# A helical minibinder on a bacterial heme-binding protein

The surface that this binder covers on its target, a bacterial heme-binding protein, consists mainly of a loop and the helices around it. It presents a mixture of nonpolar side chains, exposed backbone groups and charged residues. The binder is a 78-residue miniprotein that meets it chiefly through its third and fourth helices.

Target sequence: MYQSYQLSHSDALKIITAIQAELEKNQKGAAIAVVDAQGELMAFLRTDGCRLPSINIAINKAFTAARERKESAEIGQASRNQGFPMSNFGDMRYTGWGGGVPIVYQGQVVGAVGVSSLPEQEDMKMSRLGANIISGEGGSHA

Starting binder sequence: HRLFREFRREFERLLRLRERAENGELREEAEEFLETPDMQFLFEMGEILARSSNRRAVRQILDRIEFGREQLRDRFGV

A model of the two together, with the target as the first chain:
């Protein structure tokens, strides 16, 4: 038996709200996905201006980051550098496109954020911003 | 019906882009993007799903094909 932290729906909402506010400030549209530690969807927001294919891509990025405990871009780099095909993961949701970021609390991956429909580096920036909402709390909350 | 027709059409467009790359008709950066693991996965899954009736799988791969084509268009003008 062991204990683990779980991301709450309130945590997921904070993440969505923070990313939405940043997108509105820059007048950009995106898909924002928050998944639990198993990569299952907890919350999703499509903001105005998001391209429809990005809905599934954002969810896939979050899924990948949760399951592999790394940014989705790192998975793409590993595939390229080590020469293995993405099909080796055995699930069609795995992607190496940047924009998926694990959420870490007290040294544990408790979920992940995925953002899509922006240039890749901006997707990554938005996902990191969202994940840091929780990761930044872990060191200051007692 | 409409999903599978759209899938075949979009996959054929992606195949034509690969053919152009093989013929030296694309910029090096666009050719390199097509060779990335995510794009190579789409070529593999497109072949597997060509005659599939699995709506969920086809939807998943179609969305990724459209996304990859948008990246090619937006970044390299292809």
């Amino acid at each position: 038996m062991y204990q683990s932290y779980q991301l709450s729906h309130s945590d997921a909402l904070k993440i969505i709200t923070a990313i939405q506010a940043e997108l509105e400030k820059n007048q950009k549209g995106a898909a924002i996905a928050v998944v639990d530690a198993q990569g299952e969807l907890m919350a999703f927001l499509r903001t105005d201006g998001c391209r429809l294919p990005s809905i599934n891509i954002a969810i896939n990025k979050a899924f990948t980051a949760a399951r592999e405990r790394k940014e989705s871009a790192e998975i793409g780099q590993a595939s390229r550098n080590q020469g293995f095909p993405m099909s080796n993961f055995g699930d069609m949701r795995y992607t190496g496109w940047g924009g998926g970021v694990p959420i870490v609390y007290q040294g544990q991956v408790v979920g992940a954020v995925g953002v899509s429909s922006l240039p890749e580096q901006e997707d990554m920036k938005m996902s990191r911003l969202g994940a840091n909402i929780i990761s930044g709390e872990g060191g200051s909350h007692a | 019906h409409r999903l599978f027709r759209e899938f075949r059409r979009e996959f054929e467009r992606l195949l034509r882009l690969r053919e152009r790359a093989e013929n030296g008709e694309l910029r090096e950066e666009a050719e390199e993007f097509l060779e990335t693991p995510d794009m190579q996965f789409l070529f593999e899954m497109g072949e597997i799903l060509a005659r599939s009736s699995n709506r969920r799988a086809v939807r998943q791969i179609l969305d990724r094909i459209e996304f990859g084509r948008e990246q090619l268009r937006d970044r390299f003008g292809v």

All structures and effects on binding described here come from computational prediction, not from laboratory tests. Each round makes several substitutions in the running best, which is initially the starting design. Residues belong to the binder unless identified as the target's.

## The target's loop and the charges around it

Round 1 makes D38L/E44G. In silico, affinity declines sharply relative to the running best, and the variant cannot be placed reliably on the target. D38 normally hydrogen-bonds to target T95 and the backbone of target G96, while E44 bonds to target S87. Neither leucine nor glycine has a side chain capable of such bonds, so either loss could matter.

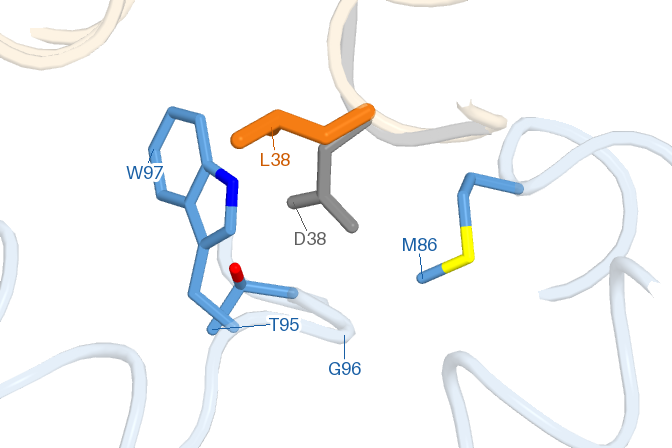
D38L overlaid on the earlier design's pose, with the old side chain gray, the new one orange, and target M86, T95, G96 and W97 blue. Throughout, dashed lines are the polar contacts of just the one model drawn; the description keeps to bonds found in a majority of the models.

Round 2 makes E70D/R75E, which leaves the binder's predicted hold about as it was. The shorter acid at position 70 keeps the salt bridge to target R51, and position 75 has no persistent contact with either charge. The starting design remains the running best.

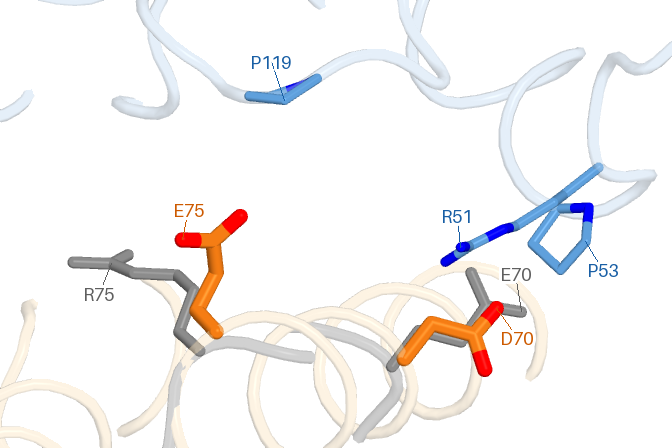
E70D/R75E beside target R51, P53 and P119.

Round 3 makes T36R/E70D. Predicted affinity goes up greatly, and both substitutions are carried forward. Where T36 only grazes target R80, the long, positive R36 lies against target W97 and forms a salt bridge with target E120. D38 gains a bond to the backbone of target W97, M39 meets the same tryptophan, and R75 also pairs with target E120. These additions plausibly outweigh the salt bridge to target R51 that position 70 loses here.

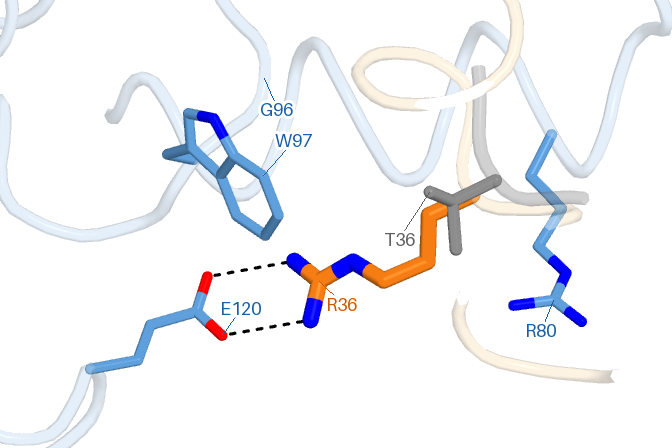
T36R among target R80, G96, W97 and E120.

## Helix 4 and its surroundings

Round 4 makes D63Q/F67Y. Computed affinity improves over the running best, and the pair is kept. Q63 preserves the hydrogen bond to target N56. Y67 retains the ring's contacts with target I57 and W97, reaches target P53 and bonds to target S116. The added hydroxyl may suit this partly polar site, and the gain comes even though M45 and A57 leave target M92 and R64 leaves target I57.

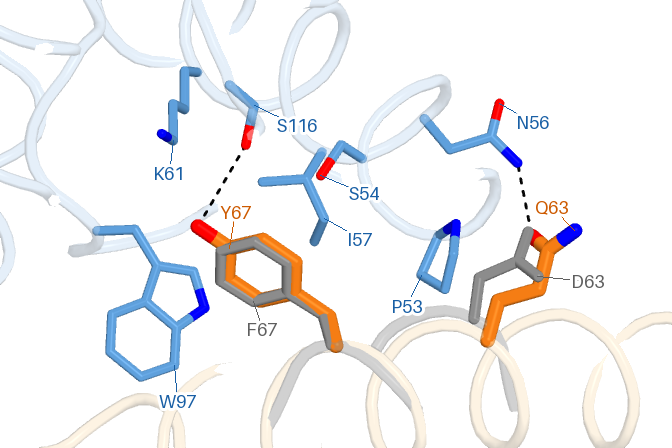
D63Q/F67Y with target P53, N56, I57, W97 and S116.

Round 5 makes Q63D/R64M, leaving the modelled hold much looser. D63 still bonds to target N56. M64 rests against target I57 but gives up arginine's hydrogen bonds to the backbone of target M92 and Y94, and Y67 loses target P53 and S116. Methionine's side chain cannot donate a hydrogen bond, which offers a likely explanation.

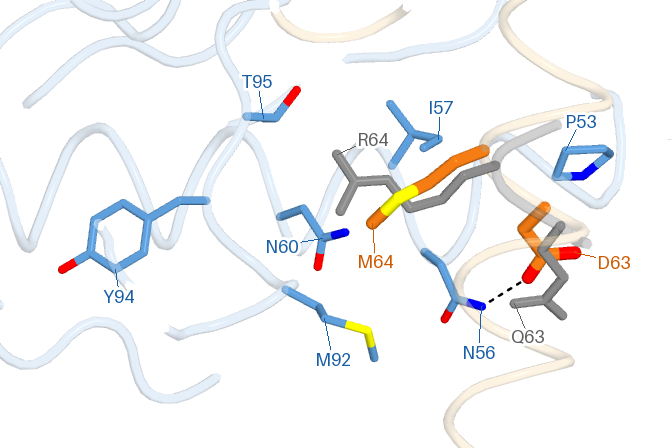
Q63D/R64M with target P53, N56, I57, M92 and Y94.

Round 6 makes E35A/R64M. Predicted affinity goes down steeply, and no dependable binding arrangement emerges. E35 has only a glancing contact with target R80 to lose, whereas R64 bonds to the target's loop backbone. Suspicion falls on the substitution shared with round 5, although it is not tested alone.

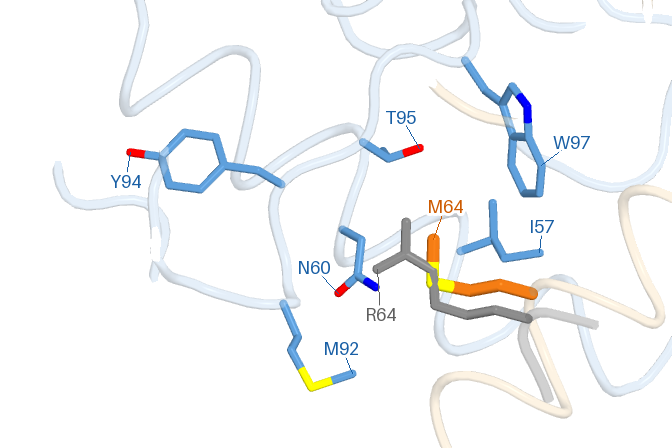
R64M near target I57, M92, Y94 and W97.

Round 7 makes F33Y/E47P/Q63D/R75E. In silico, affinity improves, and this variant becomes the running best. Y33 turns a nonpolar contact with target W97 into a hydrogen bond, and the restored D63 fits against target P53 and N56, still bonding to the latter. P47 makes no lasting contact, and E75 forfeits the salt bridge to target E120.

Elsewhere, A57, Q60 and R64 regain target M92, N60 and I57 respectively, while R36 loses target W97 and Y67 loses target P53 and S116. No single substitution can take credit for the net gain.

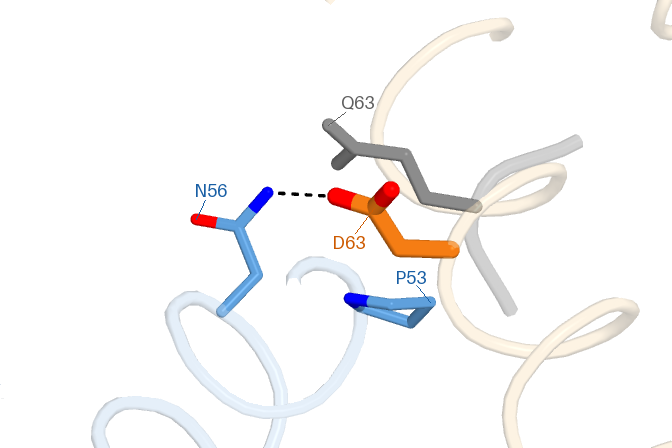
Q63D beside target P53 and N56.

## The aromatic side chains and the approach to helix 3

Round 8 makes F41Y/Q60D. The expected hold is about the same, so the running best stands. Y41 keeps target M86 and S87 but loses target M92, and D60 drops the hydrogen bond to target N60. Those lost contacts appear dispensable in this setting.

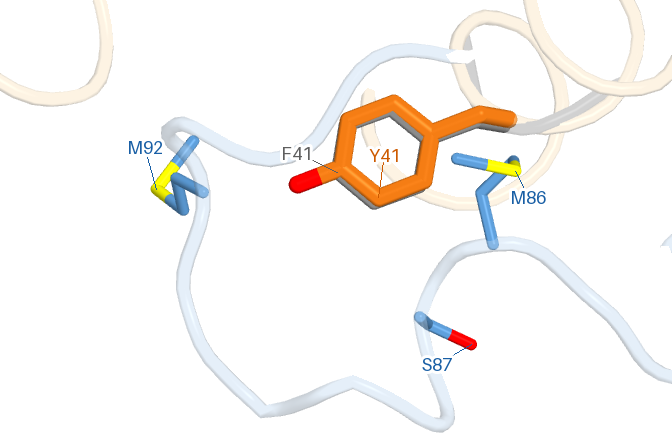
F41Y with target M86, S87 and M92.

Round 9 makes E32T/Y33V/R36I/Y67F. Predicted affinity falls a long way. Position 32 stays out of contact, but the other substitutions remove polar links: Y33 to target W97, R36 to target E120, and the hydrogen bond that Y67 makes to target K61 in the running best. D38 and R64 also lose some bonds to the target's backbone. I36, F67 and Q71 all touch target W97, so packing there seems insufficient to compensate.

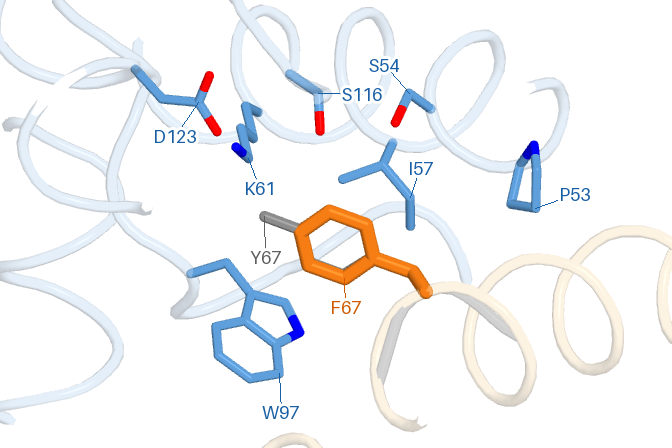
Y67F among target I57, K61, W97 and S116.

Round 10 makes D38S/Y67W. Computed affinity declines severely relative to the running best, and the binder's placement becomes uncertain. Serine, shorter and uncharged, probably cannot reproduce the bonds from D38 to target T95, G96 and W97. Tryptophan lacks the tyrosine hydroxyl near target K61 and may also crowd the site.

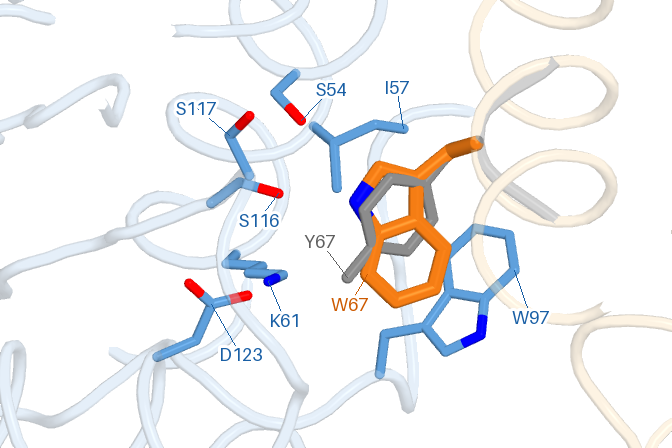
Y67W overlaid on the earlier design's pose, near target I57, K61, W97 and S116.

Round 11 makes R36E/E44R/R59Q/D63M, leaving the predicted hold far looser, with no trustworthy model of the complex. R36E would put an acid opposite target E120, replacing attraction with repulsion. The bonds from E44 to target S87 and from D63 to target N56 are also at risk, while R59 has little contact to lose.

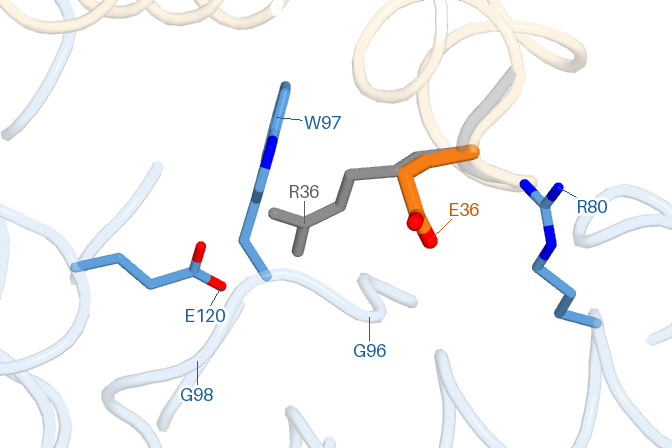
R36E overlaid on the earlier design's pose, near target R80, W97 and E120.

Round 12 makes E35F/P37V/A57G/E66D. Predicted affinity drops heavily. P37 nestles against target S79, R80 and M86, whereas V37 meets target W97 instead. G57 nearly loses target M92, D66 keeps target P53, and F35 stays unengaged. D38 also loses part of its contact with the target's loop, suggesting a reseating of helix 3 that new contacts, including a salt bridge from E32 to target R80, do not offset.

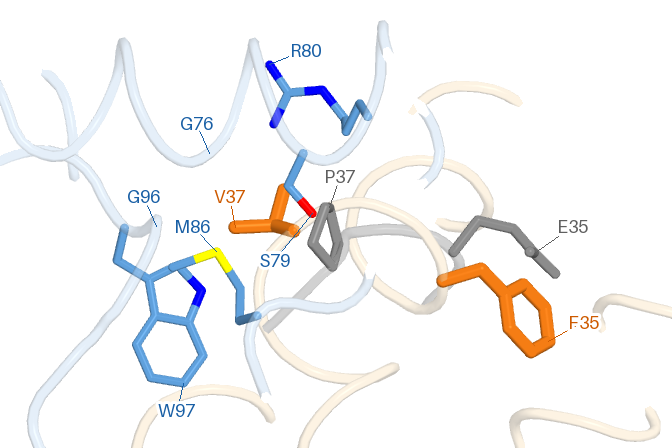
E35F/P37V with target S79, R80, M86 and W97.

## From the edge of the site to the loop backbone

Round 13 makes E35P/D70V. In silico, affinity declines greatly. V70 still touches target R51 but cannot form the salt bridge that D70 makes in the running best. Position 35 has no stable contact before or after, though proline could distort the end of helix 2. Either effect might outweigh the new bond from E75 to the backbone of target E120.

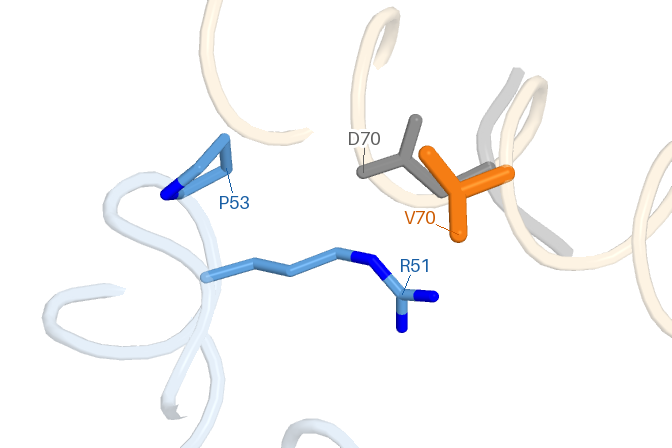
D70V beside target R51 and P53.

Round 14 makes F41Y/R64E, which loosens the modelled hold. Y41 again loses target M92, a loss tolerated in round 8. E64 still lies against target I57 and W97 but no longer bonds to the backbone of target M92, R93 and Y94, and D38 fits less closely against target T95. A carboxylate cannot donate hydrogen bonds to backbone carbonyls, which probably contributes.

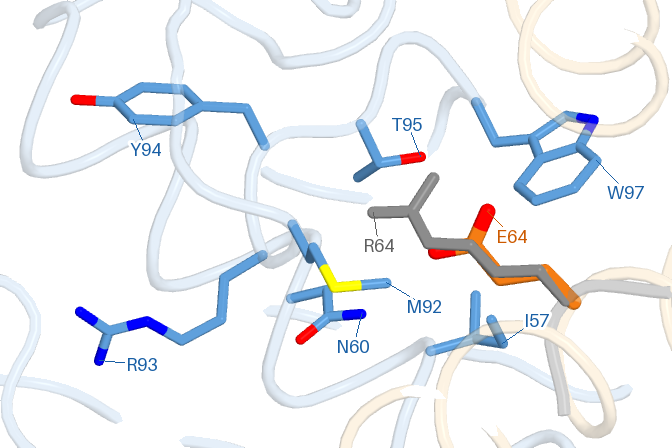
R64E among target I57, M92, R93, Y94 and W97.

Round 15 makes D38Q/I61K. Predicted affinity goes down sharply, and the bound orientation is unresolved. Glutamine changes both length and charge where D38 fits the target's loop, while lysine brings a charge to the nonpolar contact between I61 and target M92. Either could be disruptive.

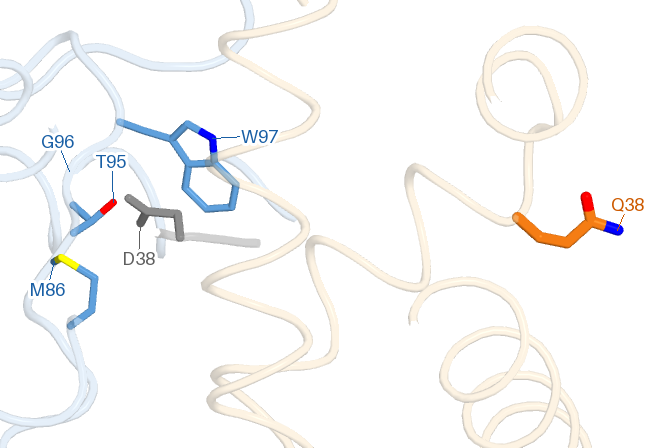
D38Q overlaid on the earlier design's pose, near target M86, T95, G96 and W97.

Round 16 makes M45W/Y67L. Computed affinity falls far below that of the running best, and no convincing complex forms. M45 only brushes target M92, and there may be no room for tryptophan. Leucine removes both the ring that meets target I57 and W97 and the hydroxyl that bonds to target K61.

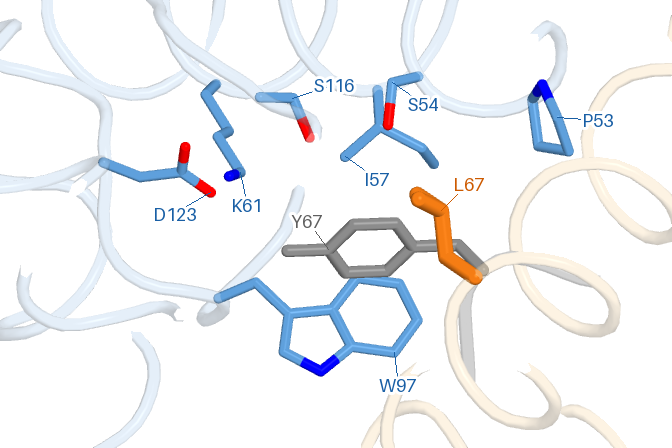
Y67L overlaid on the earlier design's pose, near target I57, K61 and W97.

Round 17 makes R64Y/D70E, leaving the expected hold looser. E70 preserves the salt bridge to target R51. Y64 contacts target I57, T95 and W97 and bonds to target N60 and the backbone of target M92, but the backbone bonds to target R93 and Y94 disappear. D38 also loses its close fit against target T95. A hydroxyl seems an incomplete replacement for arginine's spread of hydrogen-bond donors.

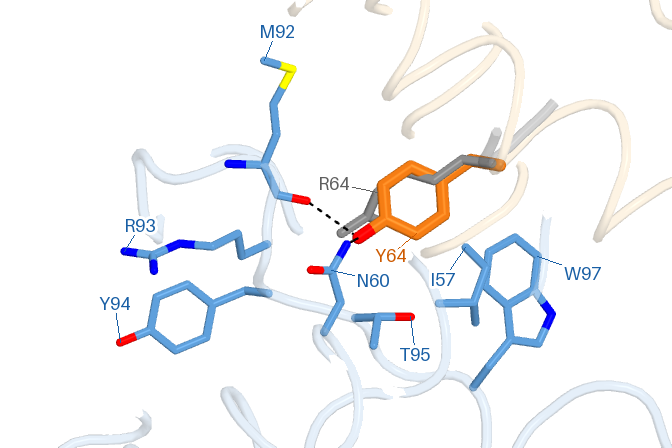
R64Y with target I57, N60, M92, T95 and W97.

Round 18 makes E35D/R64Y. Predicted affinity goes down. Position 35 remains unengaged, and Y64 behaves much as before, this time also bonding to the backbone of target R93. The bond to target Y94 and the packing of D38 against target T95 are again missing, which supports the same interpretation.

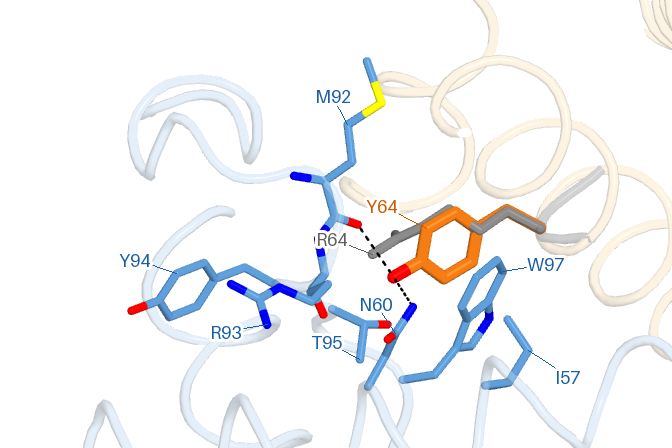
R64Y beside target N60, M92, R93, Y94 and T95.

Round 19 makes P37H/R64E. In silico, affinity declines steeply, and the binder has no well-defined position. Beyond the loss of arginine's donors, histidine may fit poorly where the compact proline meets target S79, R80 and M86. That would be consistent with a larger decline than in round 14.

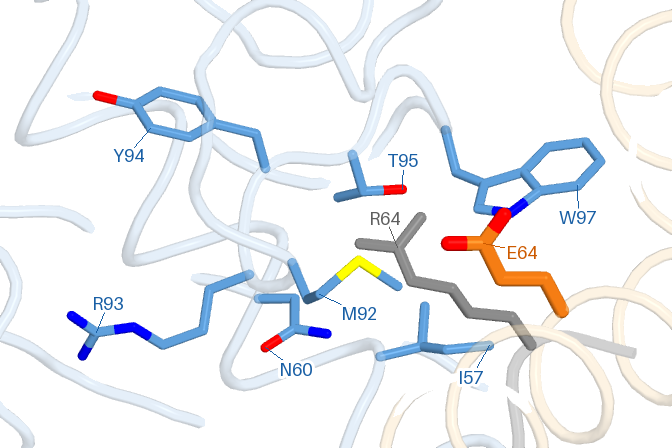
R64E overlaid on the earlier design's pose, near target I57, M92, R93, Y94 and W97.

## The assembled interface

The best design overall comes from round 7 and differs from the start by F33Y/T36R/E47P/F67Y/E70D/R75E. Its predicted binding is far better than that of the starting design, and its interface is modelled with confidence.

Final binder sequence: HRLFREFRREFERLLRLRERAENGELREEAEEYLERPDMQFLFEMGPILARSSNRRAVRQILDRIEYGRDQLRDEFGV

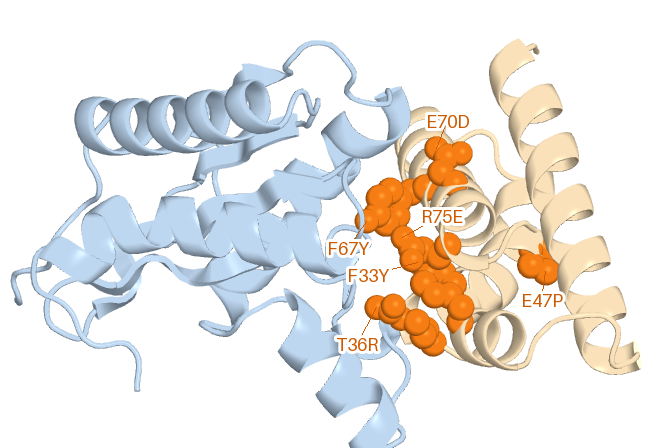
The whole final complex, with the target pale blue, the binder pale orange and the side chains that differ from the start as orange spheres.

## What this surface asks of a binder

The predictions favor a binder that hydrogen-bonds to the target's loop backbone from M92 to W97, using a short acid at position 38 and arginine at 64. Every variant replacing either fares worse, though always alongside another substitution. Around this center, they favor tyrosines at 33 and 67, whose hydroxyls reach target W97 and K61. Nonpolar contact comes from a compact P37, an aromatic F41, and A57 and I61, which together cover target M86 and M92.

Toward the edges, the favored charges complement the target: arginine at 36 for target E120 and an acid at 70 for target R51. Aspartate or glutamine at 63 can bond to target N56, and positions 60 and 75 appear more forgiving. The predictions argue against removing the complementary charges, crowding or charging the methionine patch, and exchanging the loop's hydrogen bonds for nonpolar contact alone.